# A Two-Helix Minibinder on the Strand Surface of a Phage Tail Protein

The surface covered here is a largely hydrophobic patch of strands and loops, edged by a few charged and polar side chains. It belongs to a phage tail protein from Pseudomonadota, and the binder laid across it is a 63-residue minibinder that meets it with two helices. Every structure and every effect on binding described below was computed by a structure prediction model, which scored the interfaces; nothing was measured.

Target sequence: MTRYHNIDLLLDNGFKQFKNTTVFSSGHVSLISPSVAKNNTGSYWFDVRKVNLNRLGEAPFILVRIVPDLFIFEPLASIDTLLAEEYMDNRPHSGDVWGIKMELDLVSMQAIVFNVKASNYELKLNIQSLVDIQAKLVTLG

Starting binder sequence: NKRKRLERLMKITAETIKELKKELKKSKSKKKKKKIRKEIKYLEDMYPELEKAKKKVIAMEAQ

Predicted structure:
Amino acid sequence: MTRYHNIDLLLDNGFKQFKNTTVFSSGHVSLISPSVAKNNTGSYWFDVRKVNLNRLGEAPFILVRIVPDLFIFEPLASIDTLLAEEYMDNRPHSGDVWGIKMELDLVSMQAIVFNVKASNYELKLNIQSLVDIQAKLVTLG
Amino acid sequence: NKRKRLERLMKITAETIKELKKELKKSKSKKKKKKIRKEIKYLEDMYPELEKAKKKVIAMEAQ
């Protein structure tokens, strides 16, 4: 079995995927789980699609996998300031999105995240282990 | 224990890359192969970042 898919982790914890999207839910809990990419300049990034926000319930979460046992797992409200409409971009295939970049500190287990359109406004989020998020997902699921 | 965590992450990442390379060879789907290649590339790019972080932790322990 591979351990590289956020989908498998979520399905194993009782979440169901909404169609082919990054939206997942279990009971009253919902979240988005965008994929991380590395650009040509060495920055890590992920997209948040506006259409997916309409598919979430109350107080949703975001789950981002960095490597097989490291994640960002936060209430989505924690990054609300990065999702202002003025920072939104429109892309031919993706529609309205927010581009979020990450600078990773794997020593301190922290990520600095910011919107590409508002690079002077940064948030600091904790990087969490698989054990940490499994405990949280069991409680939520 | 930061050093032990990073060593564990490096081991798991290397094992995952090996597993993905095996899965790539067995897969008959072009779409699945493309997805697997992207994941391998991402993890191969991340492995030096883990190694750099481990070297930093070792240096900090020497203080």

In the starting model, helix 1 of the binder ran over one side of the patch: R5 met target M109, L9 met D69 and L70, and I12 and T16 both lay against P68. Helix 2 covered the centre. Its Y42 sat among V36, Y44 and I66 of the target and hydrogen-bonded to the backbone of I66, while M46 reached Y44, V67 and L104. Further along, L50 and A53 contacted L106, and K56 and V57 contacted V107. Two acidic residues of the binder faced basic ones of the target: E39 paired with R65, and D45 lay against K38.

## 1. L20W/E39D/D45T

The mutations L20W, E39D and D45T were tried together, and binding to the target dropped, per the model; the incumbent stayed. W20 only grazed target R3 and Y4, where L20 had touched nothing steadily. D39 gave up the salt bridge to R65 for a hydrogen bond to H5. T45 still contacted K38, but without a negative charge to offer that lysine, which may have contributed to the loss. M46 also lost L104.

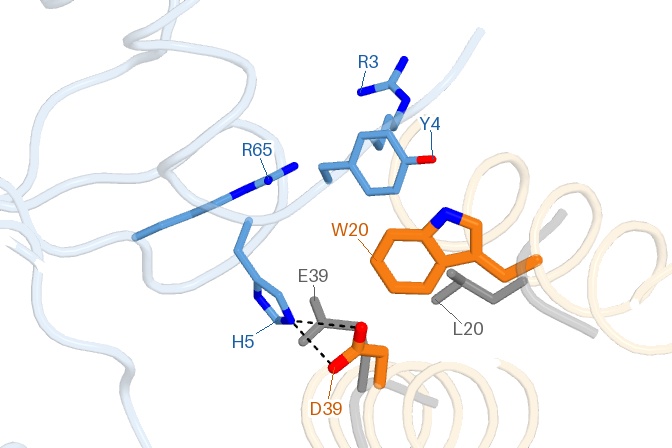
Binder mutations E39D and L20W near target residues R3, Y4, H5 and R65, with the old side chains gray, the new ones orange and the target's residues blue. Throughout, dashed lines are the polar contacts of just the one model drawn; the text counts only contacts that most of the models share.

## 2. R5V/M46F/A53M/K56F

As far as binding the target goes, R5V/M46F/A53M/K56F was predicted to be detrimental, and it was not carried forward. V5 lost M109, and F56 lost V107, which K56 had contacted. F46 kept Y44 and V67 and exchanged L104 for L70 and L106, while M53 moved from L106 to V107. The shorter V5 probably could not span the distance that arginine had covered. With four mutations together, the effect of F46 itself remained open.

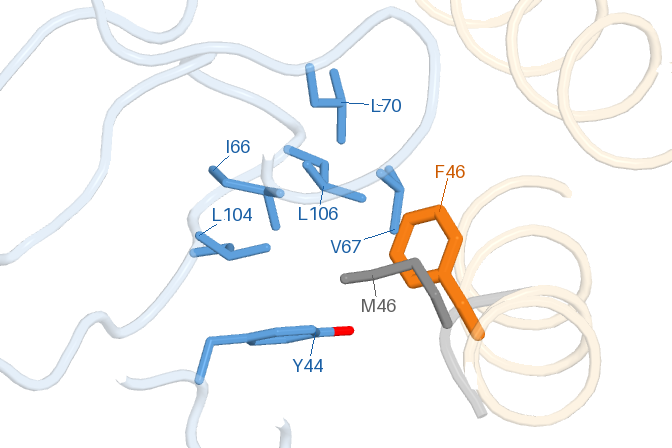
Binder mutation M46F beside target residues Y44, I66, V67, L70, L104 and L106.

## 3. T16A/Y42H/E49A/L50P

Relative to the incumbent, T16A/Y42H/E49A/L50P made the binder a far poorer one by prediction, and it was dropped. The model no longer placed the complex with confidence, so the new contacts cannot be read. Before the change, Y42 had held V36, Y44 and I66, L50 had held L106, and T16 had held P68; E49 made only marginal contact. Proline disfavours the middle of a helix, so L50P is a likely source of trouble, though not an isolated one.

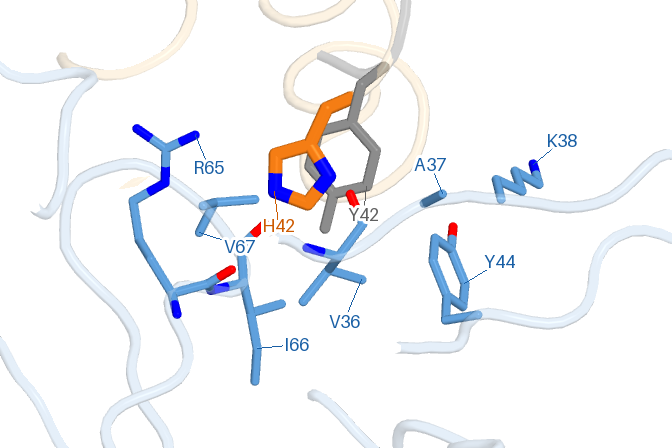
Binder mutation Y42H, laid onto the earlier design's pose, near target residues V36, A37, K38, Y44, R65, I66 and V67.

## 4. R8A/K56I

The R8A/K56I mutant was predicted to bind the target more avidly than the incumbent, and it became the new one. Position 8, on helix 1, had no steady target contact before or after. At position 56, near the end of helix 2, isoleucine kept the contact with V107, though neighbouring V57 lost its own. An uncharged, hydrophobic side chain plausibly suits target V107 better than lysine does.

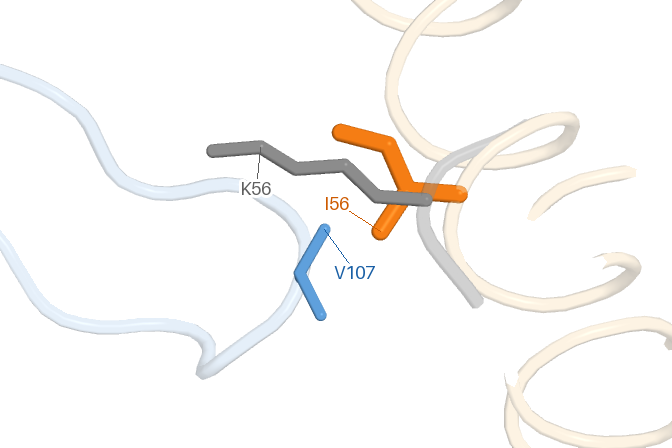
Binder mutation K56I beside target residue V107.

## 5. T16Y/K35E/M46F

Relative to the incumbent, T16Y/K35E/M46F made the predicted interaction with the target stronger, and the mutant was carried forward. Y16 kept the contacts T16 had made with Y4 and P68, and position 35 touched nothing steadily in either form. F46 held Y44 and V67, gave up L104, and added I66, L70 and L106. A broad aromatic ring among these hydrophobic residues may have helped, but the three mutations were not separated, and M46F had also appeared in the losing second mutant.

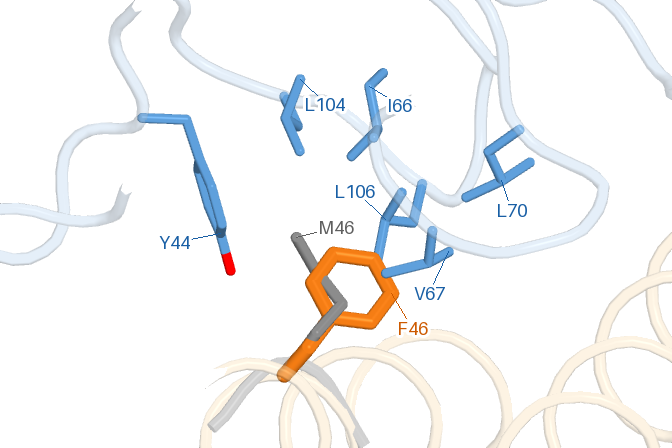
Binder mutation M46F, made in the fourth mutant's background, among target residues Y44, I66, V67, L70, L104 and L106.

## 6. E15I/Y42I/A53V

E15I/Y42I/A53V was tried next, and binding to the target fell sharply, per the model; the incumbent stood. I42 kept only K38 of the five target residues that Y42 had contacted, and it lost the hydrogen bond to the backbone of I66, which an isoleucine side chain cannot make. That loss at the centre of the interface is a likely contributor. E15 also gave up a hydrogen bond to Y4, whereas V53 kept L106 and gained V107.

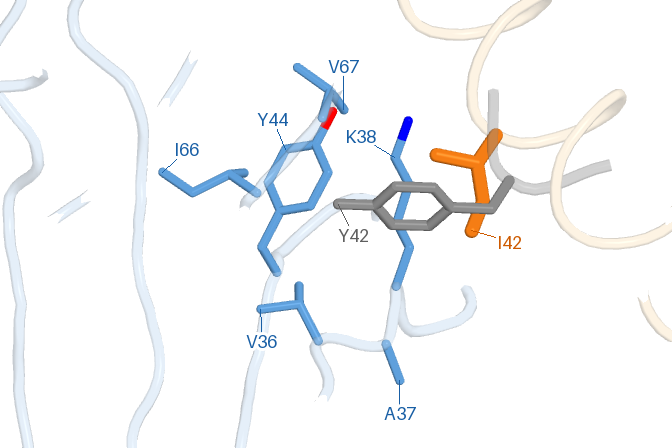
Binder mutation Y42I near target residues V36, A37, K38, Y44, I66 and V67.

## 7. L9F/F46L/A53S

As far as binding the target goes, L9F/F46L/A53S was predicted to be strongly detrimental, and the incumbent was kept. F9 held D69 and L70 and even added M109, and S53 still met L106. L46, however, kept Y44, I66 and V67 but lost L70 and L106. Leucine is smaller than phenylalanine and probably covered less of the hydrophobic patch, although the other two mutations may share the blame.

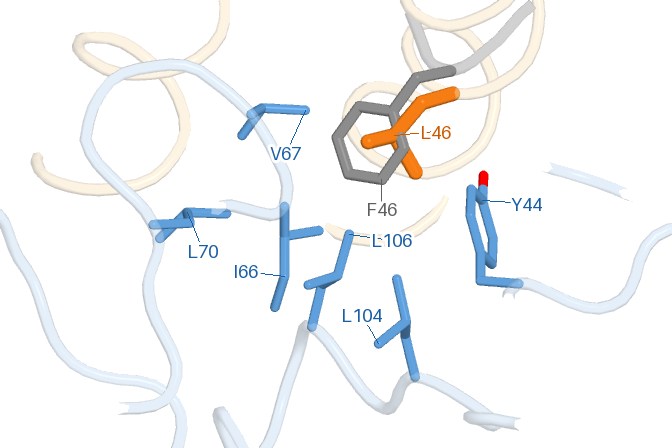
Binder mutation F46L among target residues Y44, I66, V67, L70, L104 and L106.

## 8. I12L/E19K/E49K

Relative to the incumbent, I12L/E19K/E49K made an equivalent binder of the target by prediction, so the incumbent was retained. L12 kept P68 but lost Y4 and D69, and K19 lost T2. K49 gave up the salt bridge to K38 and the hydrogen bond to Y44, placing a positive charge where a negative one had faced the target's lysine. The binder's D45 formed a salt bridge with K38 instead, which may have offset the loss.

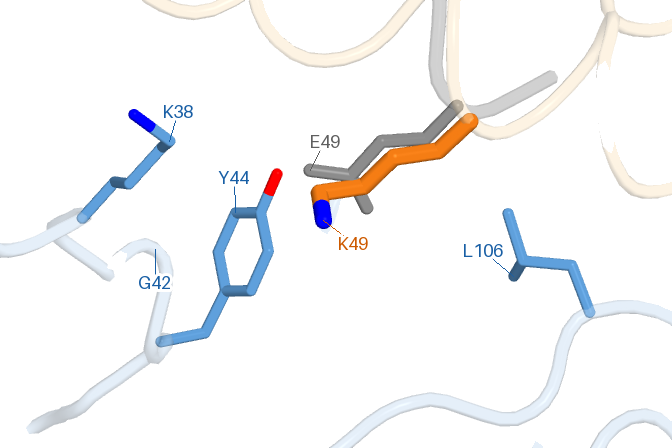
Binder mutation E49K near target residues K38, G42, Y44 and L106.

## 9. L6G/F46Q/E49S

The L6G/F46Q/E49S mutant was predicted to bind the target far less avidly than the incumbent, and it was set aside. The model could not settle on a reliable pose, so only the former contacts are informative. F46 had touched Y44, I66, V67, L70 and L106; E49 had paired with K38 and Y44; L6 had only brushed L106 and M109. Glutamine is polar and a poor match for so hydrophobic a setting, a probable part of the failure.

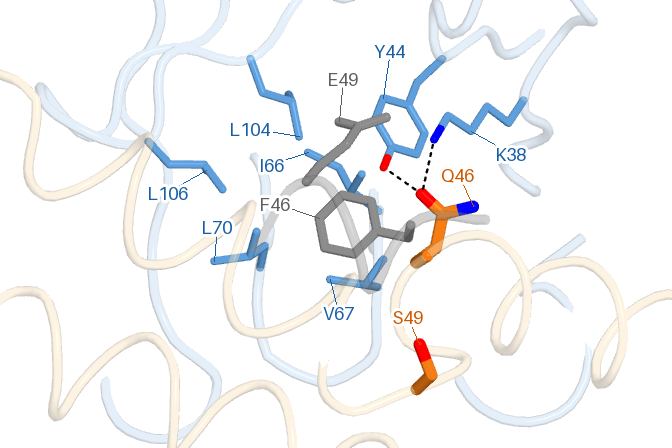
Binder mutations F46Q and E49S near target residues K38, Y44, I66, V67, L70, L104 and L106.

## 10. I12L/Y16Q/E19D/E49L

Relative to the incumbent, I12L/Y16Q/E19D/E49L made the predicted interaction with the target neither stronger nor weaker, and it was not adopted. Q16 lost Y4, kept P68, and gained a hydrogen bond to the backbone of M1. L12 retained only D69, and D19 merely grazed M1. L49 still lay against Y44 but lost its polar links, while D45 again formed a salt bridge with K38. These gains may have balanced the losses.

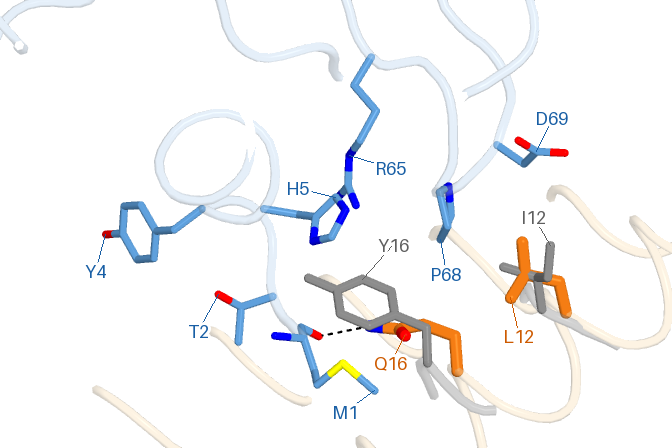
Binder mutations Y16Q and I12L near target residues M1, T2, Y4, H5, R65, P68 and D69.

## 11. I12L/E19D/M60E

I12L/E19D/M60E was tried, and binding to the target held steady, per the model; the incumbent remained in place. L12 again kept D69 while losing Y4 and P68, and D19 lost T2. E60 made the same marginal contact with V107 as M60 had. Elsewhere F46 lost I66, and the backbone of D45 gained a hydrogen bond to K38. The changed side chains probably contributed little to begin with.

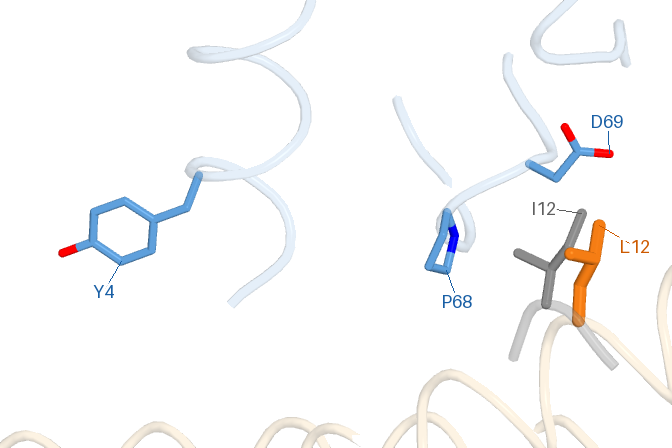
Binder mutation I12L beside target residues Y4, P68 and D69.

## 12. R5A/D45H

As far as binding the target goes, R5A/D45H was predicted to be detrimental, and the incumbent was retained. R5 had lightly touched D69, L70, M109, Q128 and S129, and A5 reached none of them steadily. H45 made firmer contact with K38 than D45 had, yet gave up the negative charge that suits a lysine. Either change could account for the result, as could the loss of I12's contact with P68.

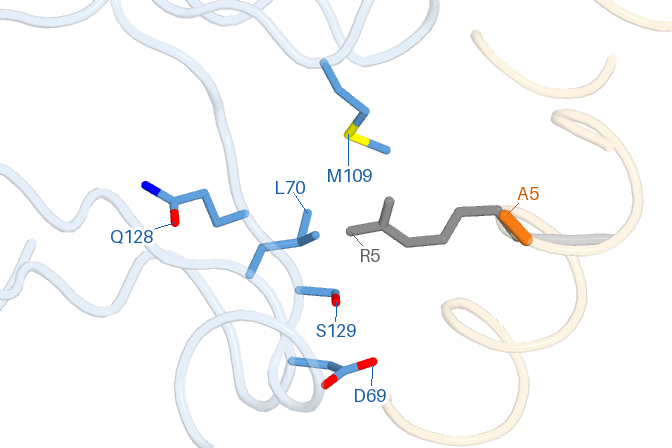
Binder mutation R5A near target residues D69, L70, M109, Q128 and S129.

## 13. K2L/L20Q/E49M

Relative to the incumbent, K2L/L20Q/E49M made the binder a poorer one by prediction, and it went no further. L2 gained a contact with V107, and position 20 touched nothing steadily in either form. M49 kept Y44 and added L104, but lost the salt bridge to K38 and the hydrogen bond to Y44. This time D45 supplied no replacement salt bridge, a possible reason for the drop.

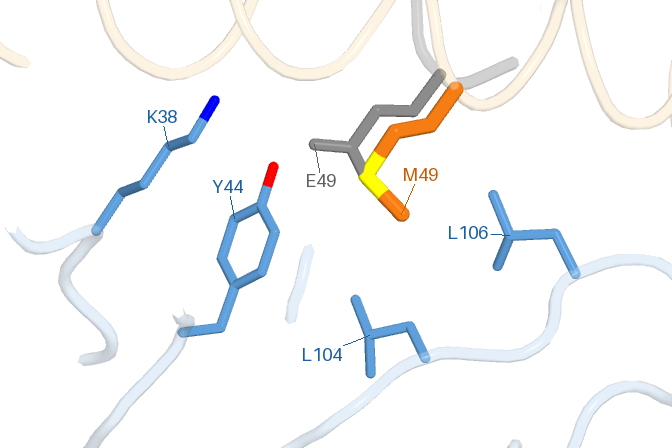
Binder mutation E49M near target residues K38, Y44, L104 and L106.

## 14. I12K/E39D/Y42W/E44Q

The I12K/E39D/Y42W/E44Q mutant was predicted to bind the target more avidly than the incumbent, which it replaced. W42 kept V36, A37, K38 and Y44, added M1, and preserved the hydrogen bond to the backbone of I66. The larger aromatic side chain may have helped. Other contacts shrank: K12 only grazed D69, D39 lost the salt bridge to R65, and F46 lost Y44 and I66. Position 44 faced no target residue. The credit cannot be divided among the four mutations.

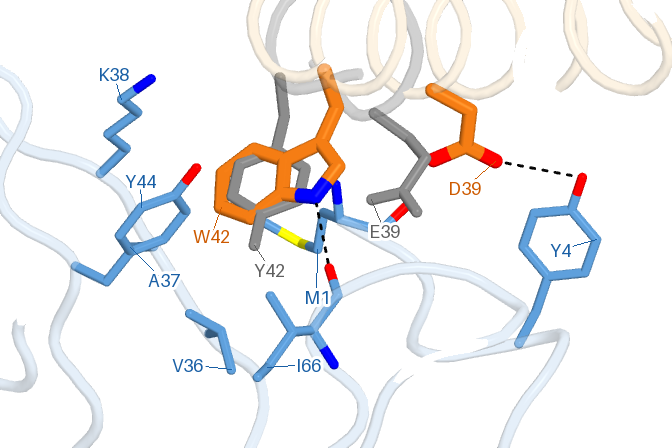
Binder mutations Y42W and E39D near target residues M1, Y4, V36, A37, K38, Y44 and I66.

## 15. K4A/Y16D/W42Y/E49Q

Relative to the incumbent, K4A/Y16D/W42Y/E49Q made the predicted interaction with the target neither stronger nor weaker, so the incumbent stayed. Y42 lost V36 and A37, regained I66, and kept the hydrogen bond to that residue's backbone. Q49 lost the salt bridge to K38 but still hydrogen-bonded to Y44. D16 gave up P68 and brought a negative charge close to target D69, normally unfavourable. New contacts from K12 to D69 and from D45 to K38 may have compensated.

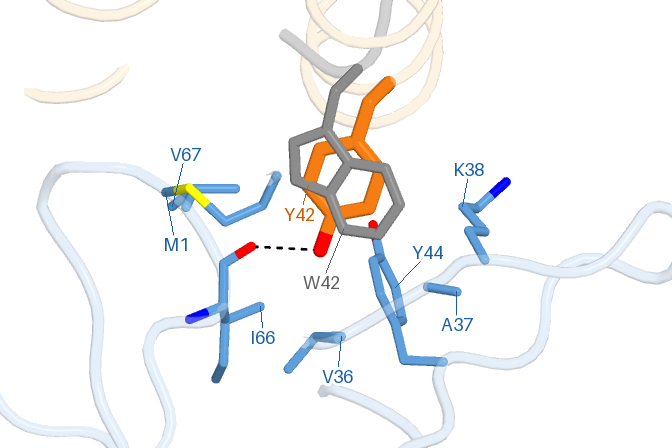
Binder mutation W42Y near target residues M1, V36, A37, K38, Y44, I66 and V67.

## 16. L6F/L9T/W42Y

L6F/L9T/W42Y was tried, and binding to the target dropped, per the model; the incumbent was kept. F6 held L106 and added M109. T9 held L70 and added D69, including a hydrogen bond. Y42 exchanged A37 for I66 and kept its hydrogen bond to the I66 backbone, while E49 lost its packing against Y44. On balance contacts were gained, so they do not explain the decline.

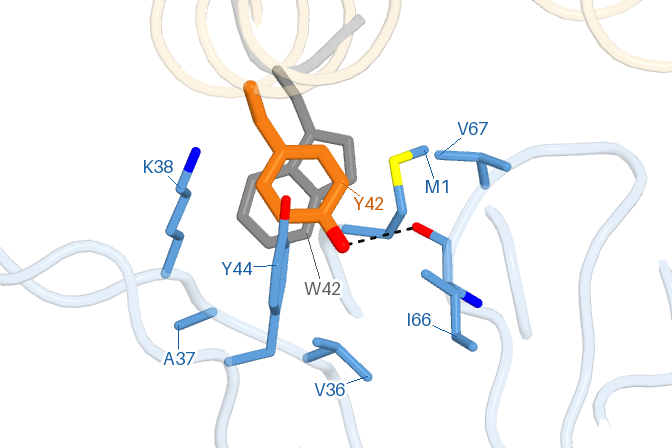
Binder mutation W42Y, here made alongside L6F and L9T, near target residues M1, V36, A37, K38, Y44, I66 and V67.

## 17. K2R/L6S/L9M/A53N

As far as binding the target goes, K2R/L6S/L9M/A53N was predicted to be strongly detrimental, and it was rejected. S6 lost L106, for which a small, polar side chain is probably a poor partner. M9 kept L70, R2 still only grazed V107, and N53 held L106 while adding a hydrogen bond to the backbone of V107. Elsewhere E49 lost its salt bridge to K38 and its hydrogen bond to Y44, and L50 lost L106.

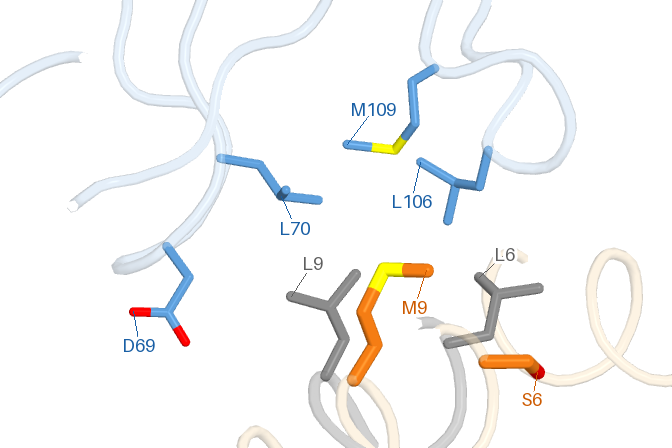
Binder mutations L9M and L6S near target residues D69, L70, L106 and M109.

## The final design

The fourteenth mutant was therefore the best design overall. It differed from the start by R8A, I12K, T16Y, K35E, E39D, Y42W, E44Q, M46F and K56I, and was predicted to be a far better binder, with a confidently modelled interface.

Final binder sequence: NKRKRLEALMKKTAEYIKELKKELKKSKSKKKKKEIRKDIKWLQDFYPELEKAKKIVIAMEAQ

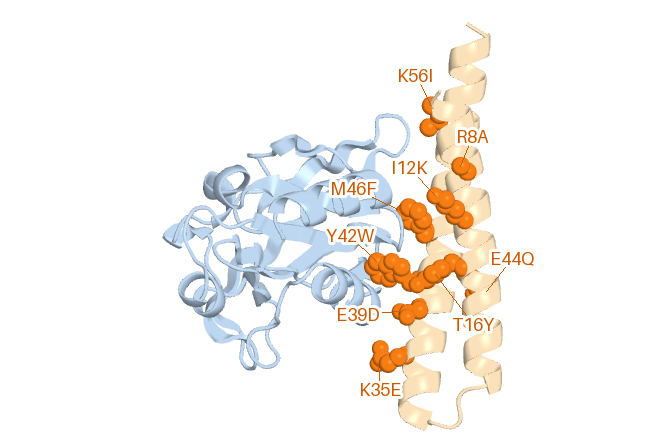
The whole final complex, with the target pale blue, the binder pale orange and the side chains that differ from the start shown as orange spheres.

## What this target wants from a binder

The predictions favor a binder whose second helix carries the centre of the interface. Position 42 wants a large aromatic side chain that can hydrogen-bond to the backbone of target I66: tyrosine and tryptophan both served, whereas the mutants with histidine or isoleucine fared far worse. Position 46 appears to want phenylalanine against V67, L70 and L106. Leucine and glutamine there accompanied large losses, although phenylalanine itself appeared in one losing mutant as well as one winning one.

Around that centre, hydrophobic side chains suit L106, V107 and L70. Isoleucine at 56 was favoured over lysine in a paired change, while phenylalanine there lost its contact. Leucine at 6 and 9 and alanine at 53 are best left alone, since every mutant that altered them did worse, though always in company. The same caution covers R5 and D45, and proline at 50 is best avoided.

Near target K38, negative charge seems useful but can be shared. Replacing E49 was tolerated in several mutants, two of which had a salt bridge from D45 instead. Positions 12, 16 and 19 were forgiving, and E39D appeared in both a losing and a winning mutant, so its salt bridge to R65 does not look essential. Because no mutation was ever tested alone, these preferences are best treated as predicted tendencies to be checked one at a time.